A phenylalanine offered its ring from a strand of the target, a conjugal transfer protein from Thermomonosporaceae. The site also took in a long loop and an arginine-rich helix, and its partner was a helical minibinder of 73 residues. Nothing was measured in the laboratory: all structures and effects on binding were computed.

Target sequence: MGWKGMQEWSKASTLAIAFVLSGSLAWAAFGPDVAGSGTGESAWQLPASSRPVIADTAARQLVTLNTMDPARVDQHLDAWERATTAAEHDRLRRGRAATRARMLRERETLSAARVSTVVPMSALGPDGTGQGRAYLMAVVRLTSAKPGGPPVERVRRLRVFMLLTPHGWRISDLMEAPGGGVLWLSSTVGNGPPSREFLMLQDARRMMTDLARGEGRAALTGSAVADRDRIWRRAGAPGGTGNGQAVDVGIIRQDDDSAELLVYLNLGITETVTEGYTTKIVPSERGDLALRVTIVRDGSGWRISGMRNA

Starting binder: DIQERSWKIFRKYNILFFSFVLNQFDDDELKDLFKKFNKLDAEFLSSDDDDEMKDLLDQMEDVLDEIEDIMKS

The predicted pose of the binder on its target:
């Protein structure tokens, strides 16, 4: 790939993104005026067989993006750019010199990256006005180490956006949760009445938010009582906090009377940080949880039957 | 009625947030408004009073209108 080939690739990607990112086109594609009536339009508009392909691709690219050996910084930065497109690729290119300098200075190793849970949320195929698009929730676990310090396990709770390129799916944007709100593309498509999935997810969000706040234990059944107590205790908030909230919820699998969900849950834990003579209260990452939650429907409603770290 | 209204509000929210991401808005006011929506949503989810829930949905809808106005400008 020569200099002109790389430049032309970047220009093509920029033009495609500008077209897809047009506010009027995105609004028309998902707005009330374009929603189908009565047919039950789905945010997953590709064959079901594409779901594992997109998930596997995202997982491999997320491992790449969370791997760094400071002895091979340029090789990893090249791999990062190859795994991405659009806004994420442009961001990596614009920031490359600063990132390189930081990696060489700090010599932080990022290793053993794996995607412990990935949930495809939506996928739309190419049309006359855009390219294929996908959105996923993903939990990445990795080890971070700096010279002279102990290895530290890190957990990233990610919102993953992908675009279909001539070379396959690539990560087009990547956000840490919470990133400003909830995104439910798969459960909110269409103009019909609220979907069964939306109603289930709202119930789950309510139950999990109540639990994060130290309420709602009546929704727990099966092993979930012990699971909840173990998880909250390990996070350091056994009773919950008044600031707790379920942020993102995705469906791992769904049956008629049960489901397994990926939940990004904020326990709302704070900690005190001292800078000289000044103290302040800041949010603690200790309360930022990614949970696999099992729910079951009894005669009149959903209950939480189990949970574990994702 | 509250469920149906919530459905419509979240559909609009997802459209606006998806547009915010795709168009790469770099706007602190928009980020603050999305955070405000999230806080109202948390209060809505914790409420068991229909009048309070309707008022929260009114406020959530107003936030989305403000987001939409900024994104159109």
């Amino acid at each position: 790939m020569g200099w002109k080939g790389m430049q032309e690739w970047s220009k093509a990607s920029t033009l495609a993104i500008a077209f897809v990112l047009s506010g009027s086109l995105a609004w028309a594609a998902f707005g009330p005026d374009v929603a189908g009536s009565g047919t039950g339009e789905s945010a997953w508009q590709l064959p079901a067989s594409s779901r594992p392909v997109i998930a596997d691709t995202a997982a491999r690219q997320l491992v790449t993006l969370n791997t760094m050996d400071p002895a091979r910084v340029d090789q990893h930065l090249d791999a990062w750019e190859r795994a991405t497109t659009a806004a994420e690729h442009d961001r990596l290119r614009r920031g490359r010199a600063a990132t390189r300098a930081r990696m060489l200075r700090e010599r932080e190793t990022l290793s053993a990256a794996r995607v412990s849970t990935v949930v495809p949320m939506s996928a739309l195929g190419p049309d006359g006005t855009g390219q294929g698009r996908a959105y996923l929730m993903a939990v990445v676990r990795l080890t971070s180490a700096k010279p002279g310090g102990p290895p530290v396990e890190r957990v990233r709770r990610l919102r993953v956006f992908m675009l279909l390129t001539p070379h396959g799916w690539r990560i087009s944007d990547l956000m840490e949760a919470p990133g400003g709100g909830v995104l439910w593309l798969s459960s909110t498509v269409g103009n019909g009445p609220p979907s069964r999935e939306f109603l289930m997810l709202q119930d789950a969000r309510r139950m999990m938010t109540d639990l994060a706040r130290g309420e709602g234990r009546a929704a727990l059944t099966g092993s979930a009582v012990a699971d909840r107590d173990r998880i909250w205790r390990r996070a350091g908030a056994p009773g919950g906090t008044g600031n707790g909230q379920a942020v993102d919820v995705g469906i791992i699998r769904q049956d008629d009377d049960s489901a397994e969900l990926l939940v990004y849950l904020n326990l709302g834990i704070t900690e005190t940080v001292t800078e000289g003579y000044t103290t302040k209260i800041v949010p603690s990452e200790r309360g930022d949880l990614a949970l696999r939650v099992t729910i079951v429907r009894d005669g009149s409603g959903w209950r939480i039957s189990g949970m574990r770290n994702a | 009625d509250i469920q149906e209204r919530s459905w419509k509000i979240f559909r609009k929210y997802n459209i606006l947030f998806f547009s915010f991401v795709l168009n790469q808005f770099d706007d602190d006011e928009l980020k603050d408004l999305f955070k405000k929506f999230n806080k109202l949503d948390a209060e809505f989810l914790s409420s068991d009073d229909d009048d309070e829930m309707k008022d929260l949905l009114d406020q959530m809808e107003d936030v989305l209108d403000e987001i939409e106005d900024i994104m159109k400008s």

That phenylalanine, target F161, met F18 and V21 of the binder's first helix, while binder W7 lay against the long loop. From the second helix, D41 formed a salt bridge with target R205. Each variant was compared with the parent, the best design up to that point.

The predicted effect of Q3N/K72A was positive. In the first helix, the shorter asparagine kept glutamine's contact with target L199, while position 72, in the third helix, had no lasting contact as either residue. The binder repositioned, bringing its F44 against target R206 and giving up hydrogen bonds from its R11 and S47 to target N191 and R206. Neither edit could be credited alone, and both passed into the new parent.

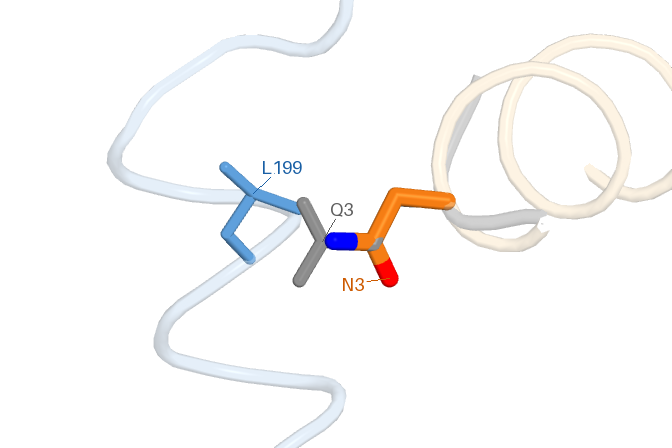
Binder edit Q3N is shown beside target L199, with the old side chain gray, the new one orange and the target blue. Each close-up shows one of several predicted models, with close polar atoms joined by dashes; the text goes by what most predictions agree on, which may be fewer bonds.

W7Y was expected to leave affinity about unchanged. Tyrosine kept the contacts with target T188, P194 and F198 and added P193, but lacked tryptophan's hydrogen bond to the G192 backbone. As the binder adjusted, its S47 regained a hydrogen bond to target R206, and its F44 stopped packing there. Gains and losses may have balanced, and the parent stood.

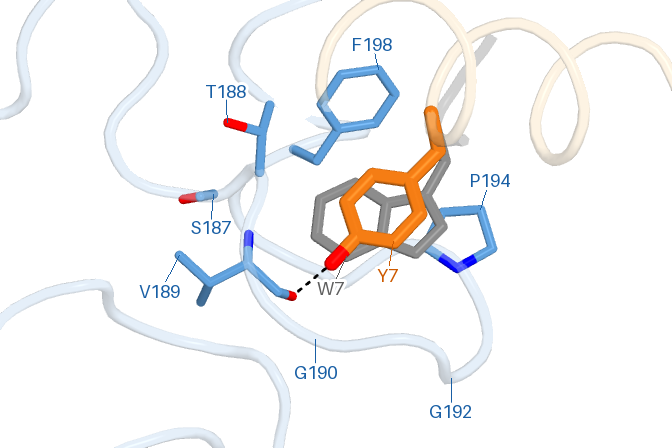
Binder edit W7Y is shown with target T188, G192, P194 and F198.

Q24M, in the loop after the first helix, had a negative predicted effect. Methionine rested on target A87 just as glutamine had, while the backbone of binder F44 lost a hydrogen bond to target R206. The local contacts did not explain the result. Q24 stayed.

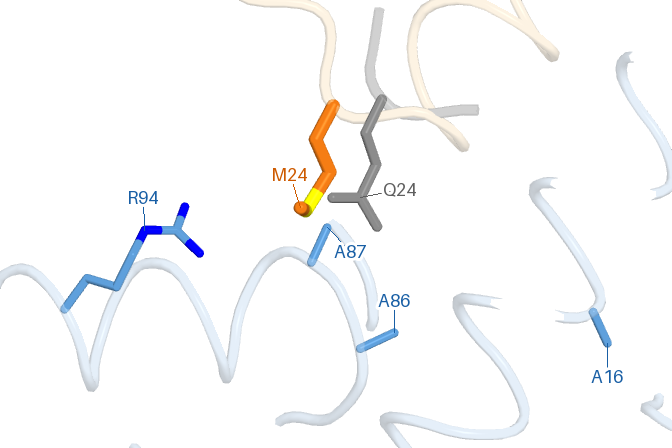
Binder edit Q24M appears near target A86, A87 and R94.

In the second helix, A42W was expected to reduce affinity. Alanine had touched target Q245; tryptophan also reached R213 and hydrogen-bonded to the G244 backbone. However, the binder moved, losing its N38 backbone bond to target Q245 and its F44 packing against target R206. The bulky ring probably won its contacts by displacing the helix, and the edit was dropped.

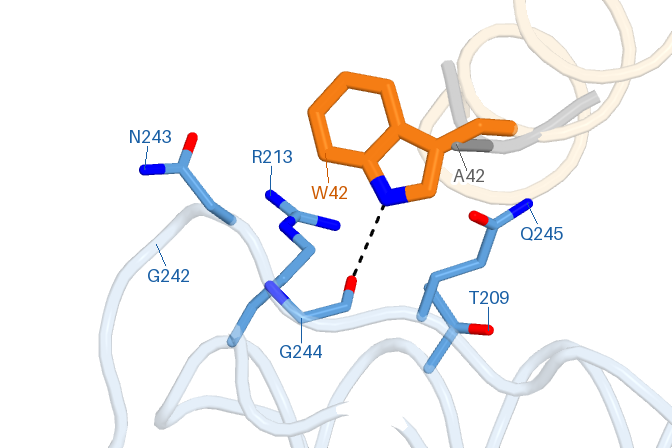
Binder edit A42W is drawn with target R213, G244 and Q245.

For F18Y/D41E, the predicted effect was strongly negative. In the parent, binder F18 lay against target F161 and binder D41 paired with target R205; the variant could not be placed reliably on the target. A hydroxyl on a nonpolar surface or a lengthened acid in a salt bridge might each have been costly, but their effects could not be separated. Neither was kept.

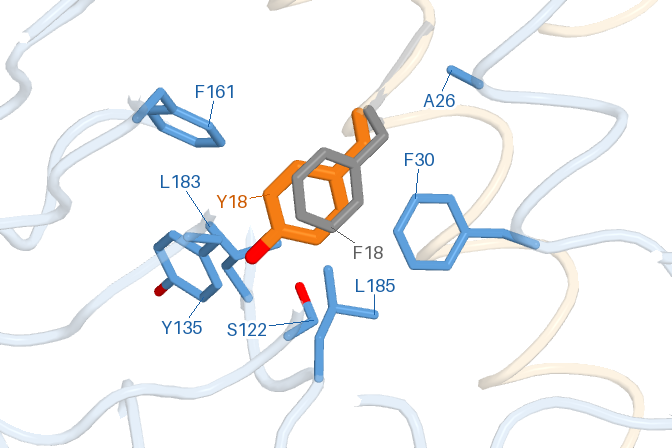
Binder edit F18Y is shown near target Y135, F161 and L185, with the variant laid onto the parent's pose.

L45Q was expected to reduce affinity. This second-helix leucine lay across target R205, R206 and T209. Glutamine kept those neighbours and added hydrogen bonds to target Q202 and, through its backbone, R206, while binder R11 bonded to target N191. The nonpolar stems of the arginines may have suited leucine better, since an amide must shed water to be buried. L45 remained.

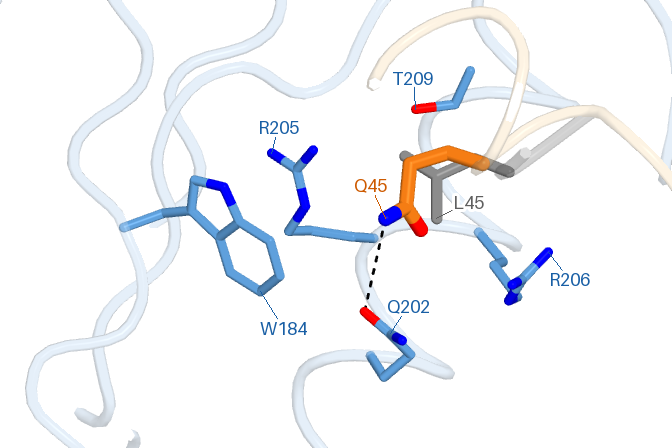
Binder edit L45Q sits among target Q202, R205, R206 and T209.

D41I/S46G, both in the second helix, had a large negative predicted effect. Binder D41 had paired with target R205, and binder S46 had touched and hydrogen-bonded to target R213. No dependable arrangement emerged for the variant, which was set aside. Isoleucine cannot form a salt bridge, and glycine lacks a hydroxyl and tends to loosen helices, so either edit could have contributed.

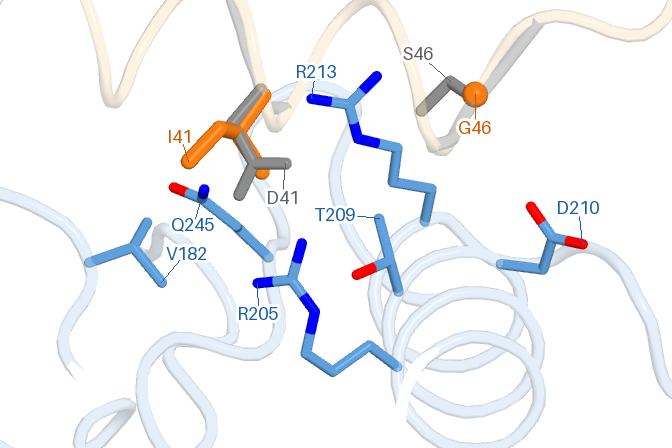
Binder edits D41I/S46G are shown near target R205 and R213, with the variant superimposed on the parent's pose.

L22F, near the end of the first helix, was expected to enhance affinity. Leucine had touched target T14. With the binder reseated, phenylalanine lay against R133, F161 and L163 on the target's strands, and binder N14 reached target W184. An arginine, an aromatic ring and a leucine all offer good surfaces for a flat nonpolar ring, which plausibly explained the gain. This variant became the parent.

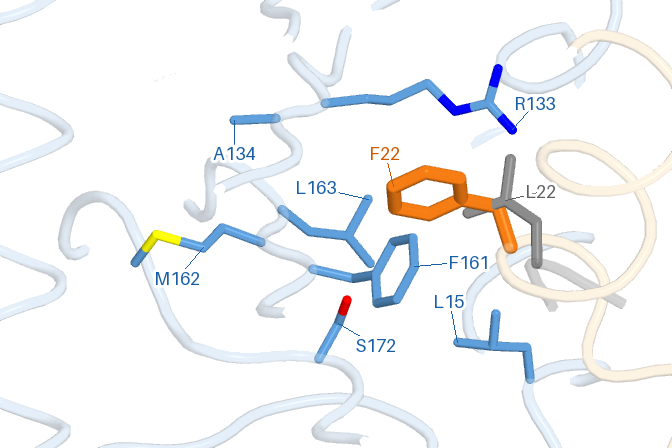
Binder edit L22F is drawn with target R133, F161 and L163.

The predicted effect of Q24F was negative. The loop glutamine had rested on target A87, whereas phenylalanine found no stable partner, although the shifted binder gained a hydrogen bond from its N14 to target T188. Together with Q24M, this suggested that the loop was better served by a polar side chain. The parent was retained.

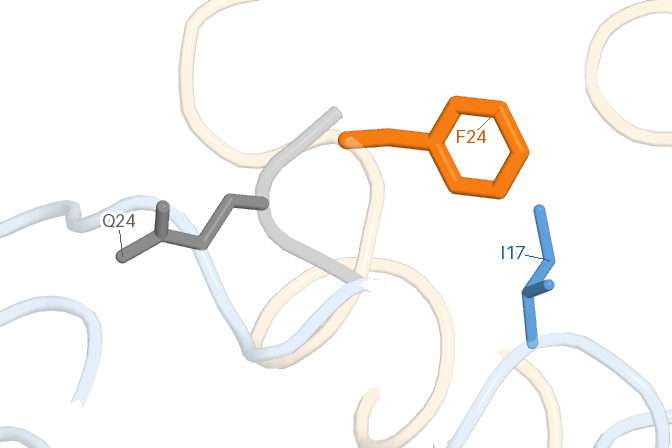
Binder edit Q24F appears with target I17, with the parent laid onto the variant's pose.

W7Y/F18M was predicted to be roughly neutral. Tyrosine stayed on target P193, P194 and F198, bonding to the backbone of G190 instead of G192. Methionine kept target F161 and exchanged Y135 for L185. Elsewhere, binder I15 and Q24 reached target W27 and S10, while binder N14 left target W184. In this pairing a flexible nonpolar chain apparently stood in for the ring at position 18, but neither edit was adopted.

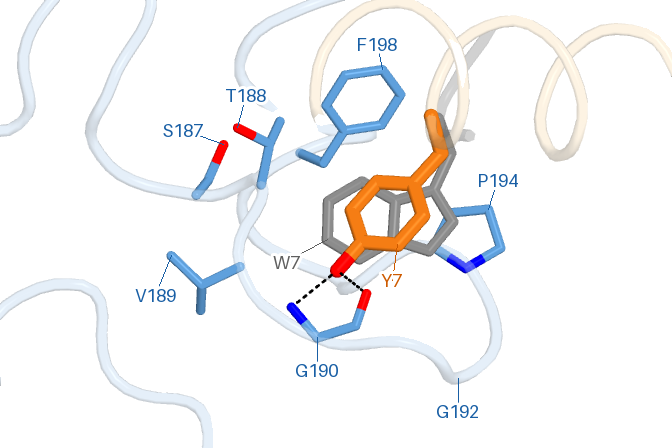
Binder edit W7Y is shown beside target T188, G190, P194 and F198.

Little change in affinity was expected from W7L/F44W. Leucine held target P194 and F198 but lost S187, P193 and the bond to G192. At binder position 44, in the second helix, tryptophan kept the backbone bond to target R206 and added packing against Q202. Binder R11 and N38 also gained loop contacts, while binder F10 left target F198. One edit may have offset the other, and the parent stood.

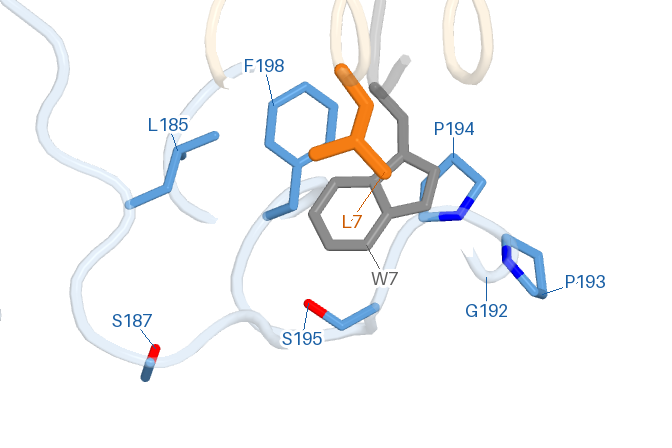
Binder edit W7L appears with target S187, P193, P194 and F198.

W7Y, now alone on the parent carrying F22, had an essentially neutral predicted effect. Tyrosine preserved the contacts with target P193, P194 and F198, trading S187 and the G192 bond for packing and a backbone hydrogen bond at T188. Covering the nonpolar patch seemed to matter more than any particular bond to the loop. W7 was kept.

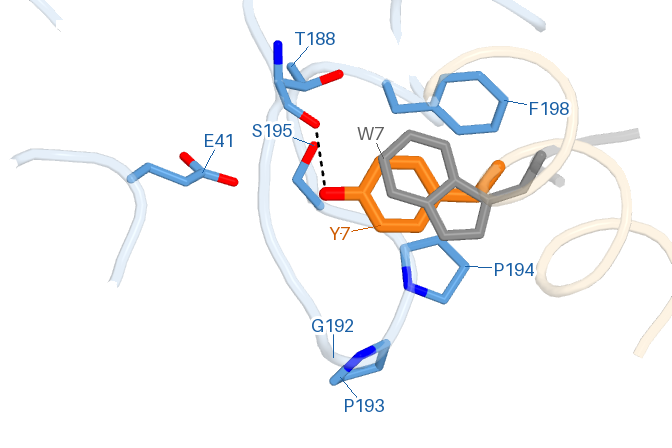
Binder edit W7Y is drawn among target T188, P193, P194 and F198.

D48K was expected neither to enhance nor to reduce affinity appreciably. The aspartate, in the loop after the second helix, had no persistent partner, while lysine formed a salt bridge with target D210 as the binder adjusted. Surface ion pairs compete with water and restrain flexible side chains, which may be why this one added little. It was not carried forward.

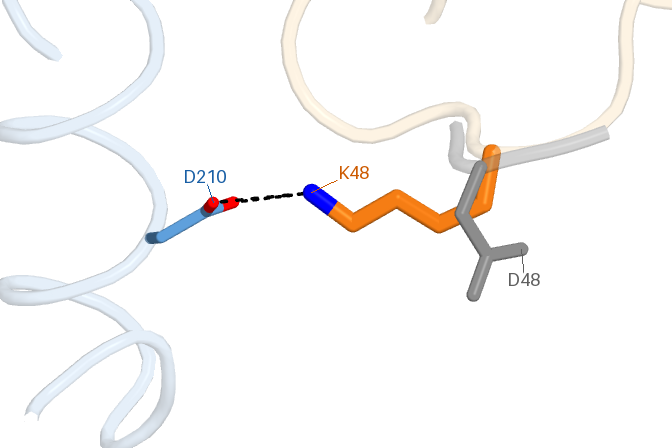
Binder edit D48K is shown with target D210.

F22Q/N38A was expected to reduce affinity greatly. Glutamine gave up target R133, F161 and L163 and only grazed A18. Alanine, in the second helix, kept asparagine's contacts with target G181 and V182 and bonded to Q245 through its backbone. Despite gains elsewhere, binder F17 and V21 lost target M175 and D173. This retreat from the strands made F22Q the likelier cause, though it was not tested alone. The parent remained.

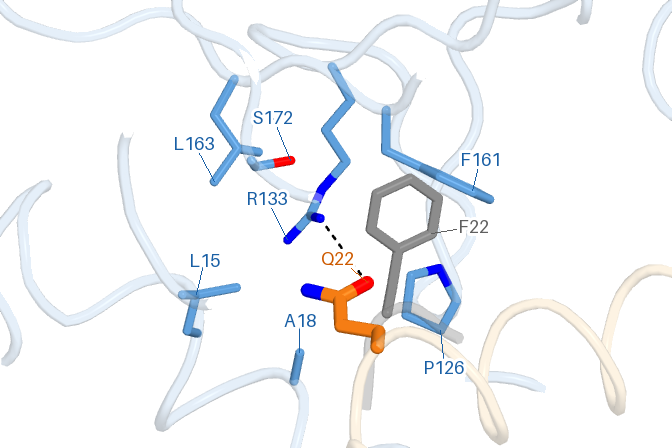
Binder edit F22Q appears with target A18, R133, F161 and L163.

With F22K/N38Q, the predicted effect was sharply negative. Lysine left the patch that phenylalanine had covered and merely brushed target V20 and G23. Glutamine touched target G180 in place of G181, V182 and Q245, and binder N14 gained a bond to target T188. A positive charge would plausibly fit poorly beside target R133, but both edited positions lost their partners, so the cause stayed unresolved. The variant was discarded.

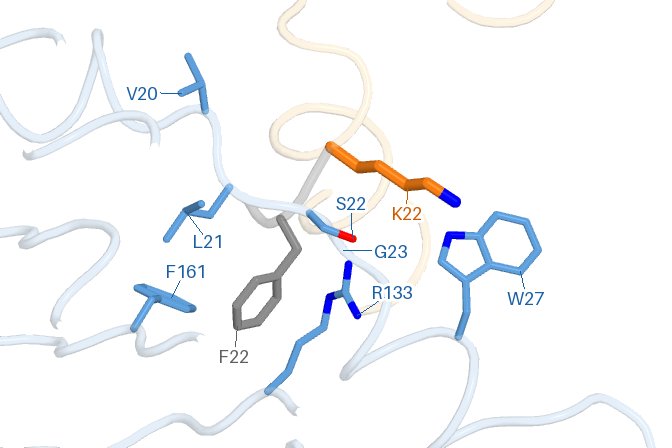
Binder edit F22K is drawn with target V20, G23, R133 and F161.

I15E, in the first helix, left predicted affinity about where it was. Neither side chain engaged the target consistently, which probably allowed so large a change in chemistry. The binder did move, its W7, Y13 and N38 losing packing against target P193, L183 and V182, respectively, at no evident cost. The edit was not taken up.

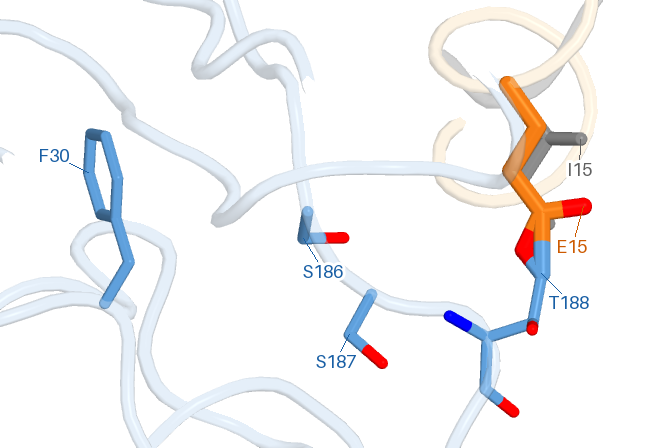
Binder edit I15E is shown near target F30, S186, S187 and T188.

The best design overall carried Q3N/L22F/K72A. Its interface was modelled with confidence, and the predicted effect relative to the start was strongly positive.

Final binder: DINERSWKIFRKYNILFFSFVFNQFDDDELKDLFKKFNKLDAEFLSSDDDDEMKDLLDQMEDVLDEIEDIMAS

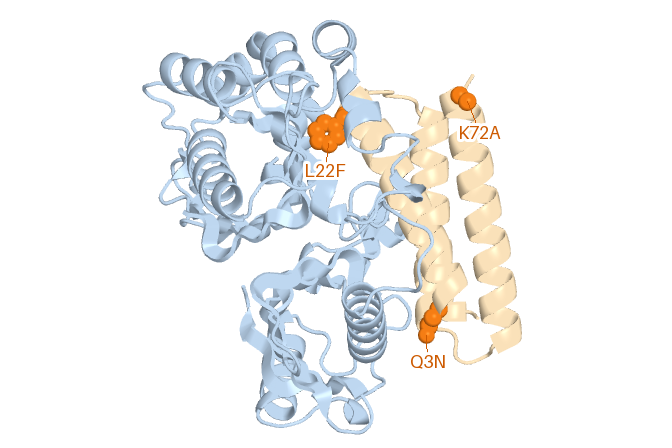
The final complex is shown with the target pale blue, the binder pale orange and the side chains changed by Q3N/L22F/K72A as orange spheres.

Most clearly, the predictions favored phenylalanine at binder position 22, against target R133, F161 and L163, where it joined binder F17, F18 and V21 in a nonpolar cluster around target F161. Binder position 7 accepted tryptophan or tyrosine over target P194 and F198; leucine there and methionine at position 18 were tolerated within paired edits. Binder N3 and A72 were favored as a pair. Along the second helix, the preferred design had a small alanine at 42 beside target Q245, a nonpolar leucine at 45 and an aspartate at 41 facing target R205, although the aspartate's contribution was never isolated.

The predictions disfavored tryptophan at binder position 42, glutamine at 45 and hydrophobic replacements for Q24. They weighed most heavily against paired edits that made position 22 polar or charged, or that replaced D41. New hydrogen bonds and salt bridges did not by themselves promise higher predicted affinity, and the clearest gain from a single edit came with fuller nonpolar coverage of the target's strands.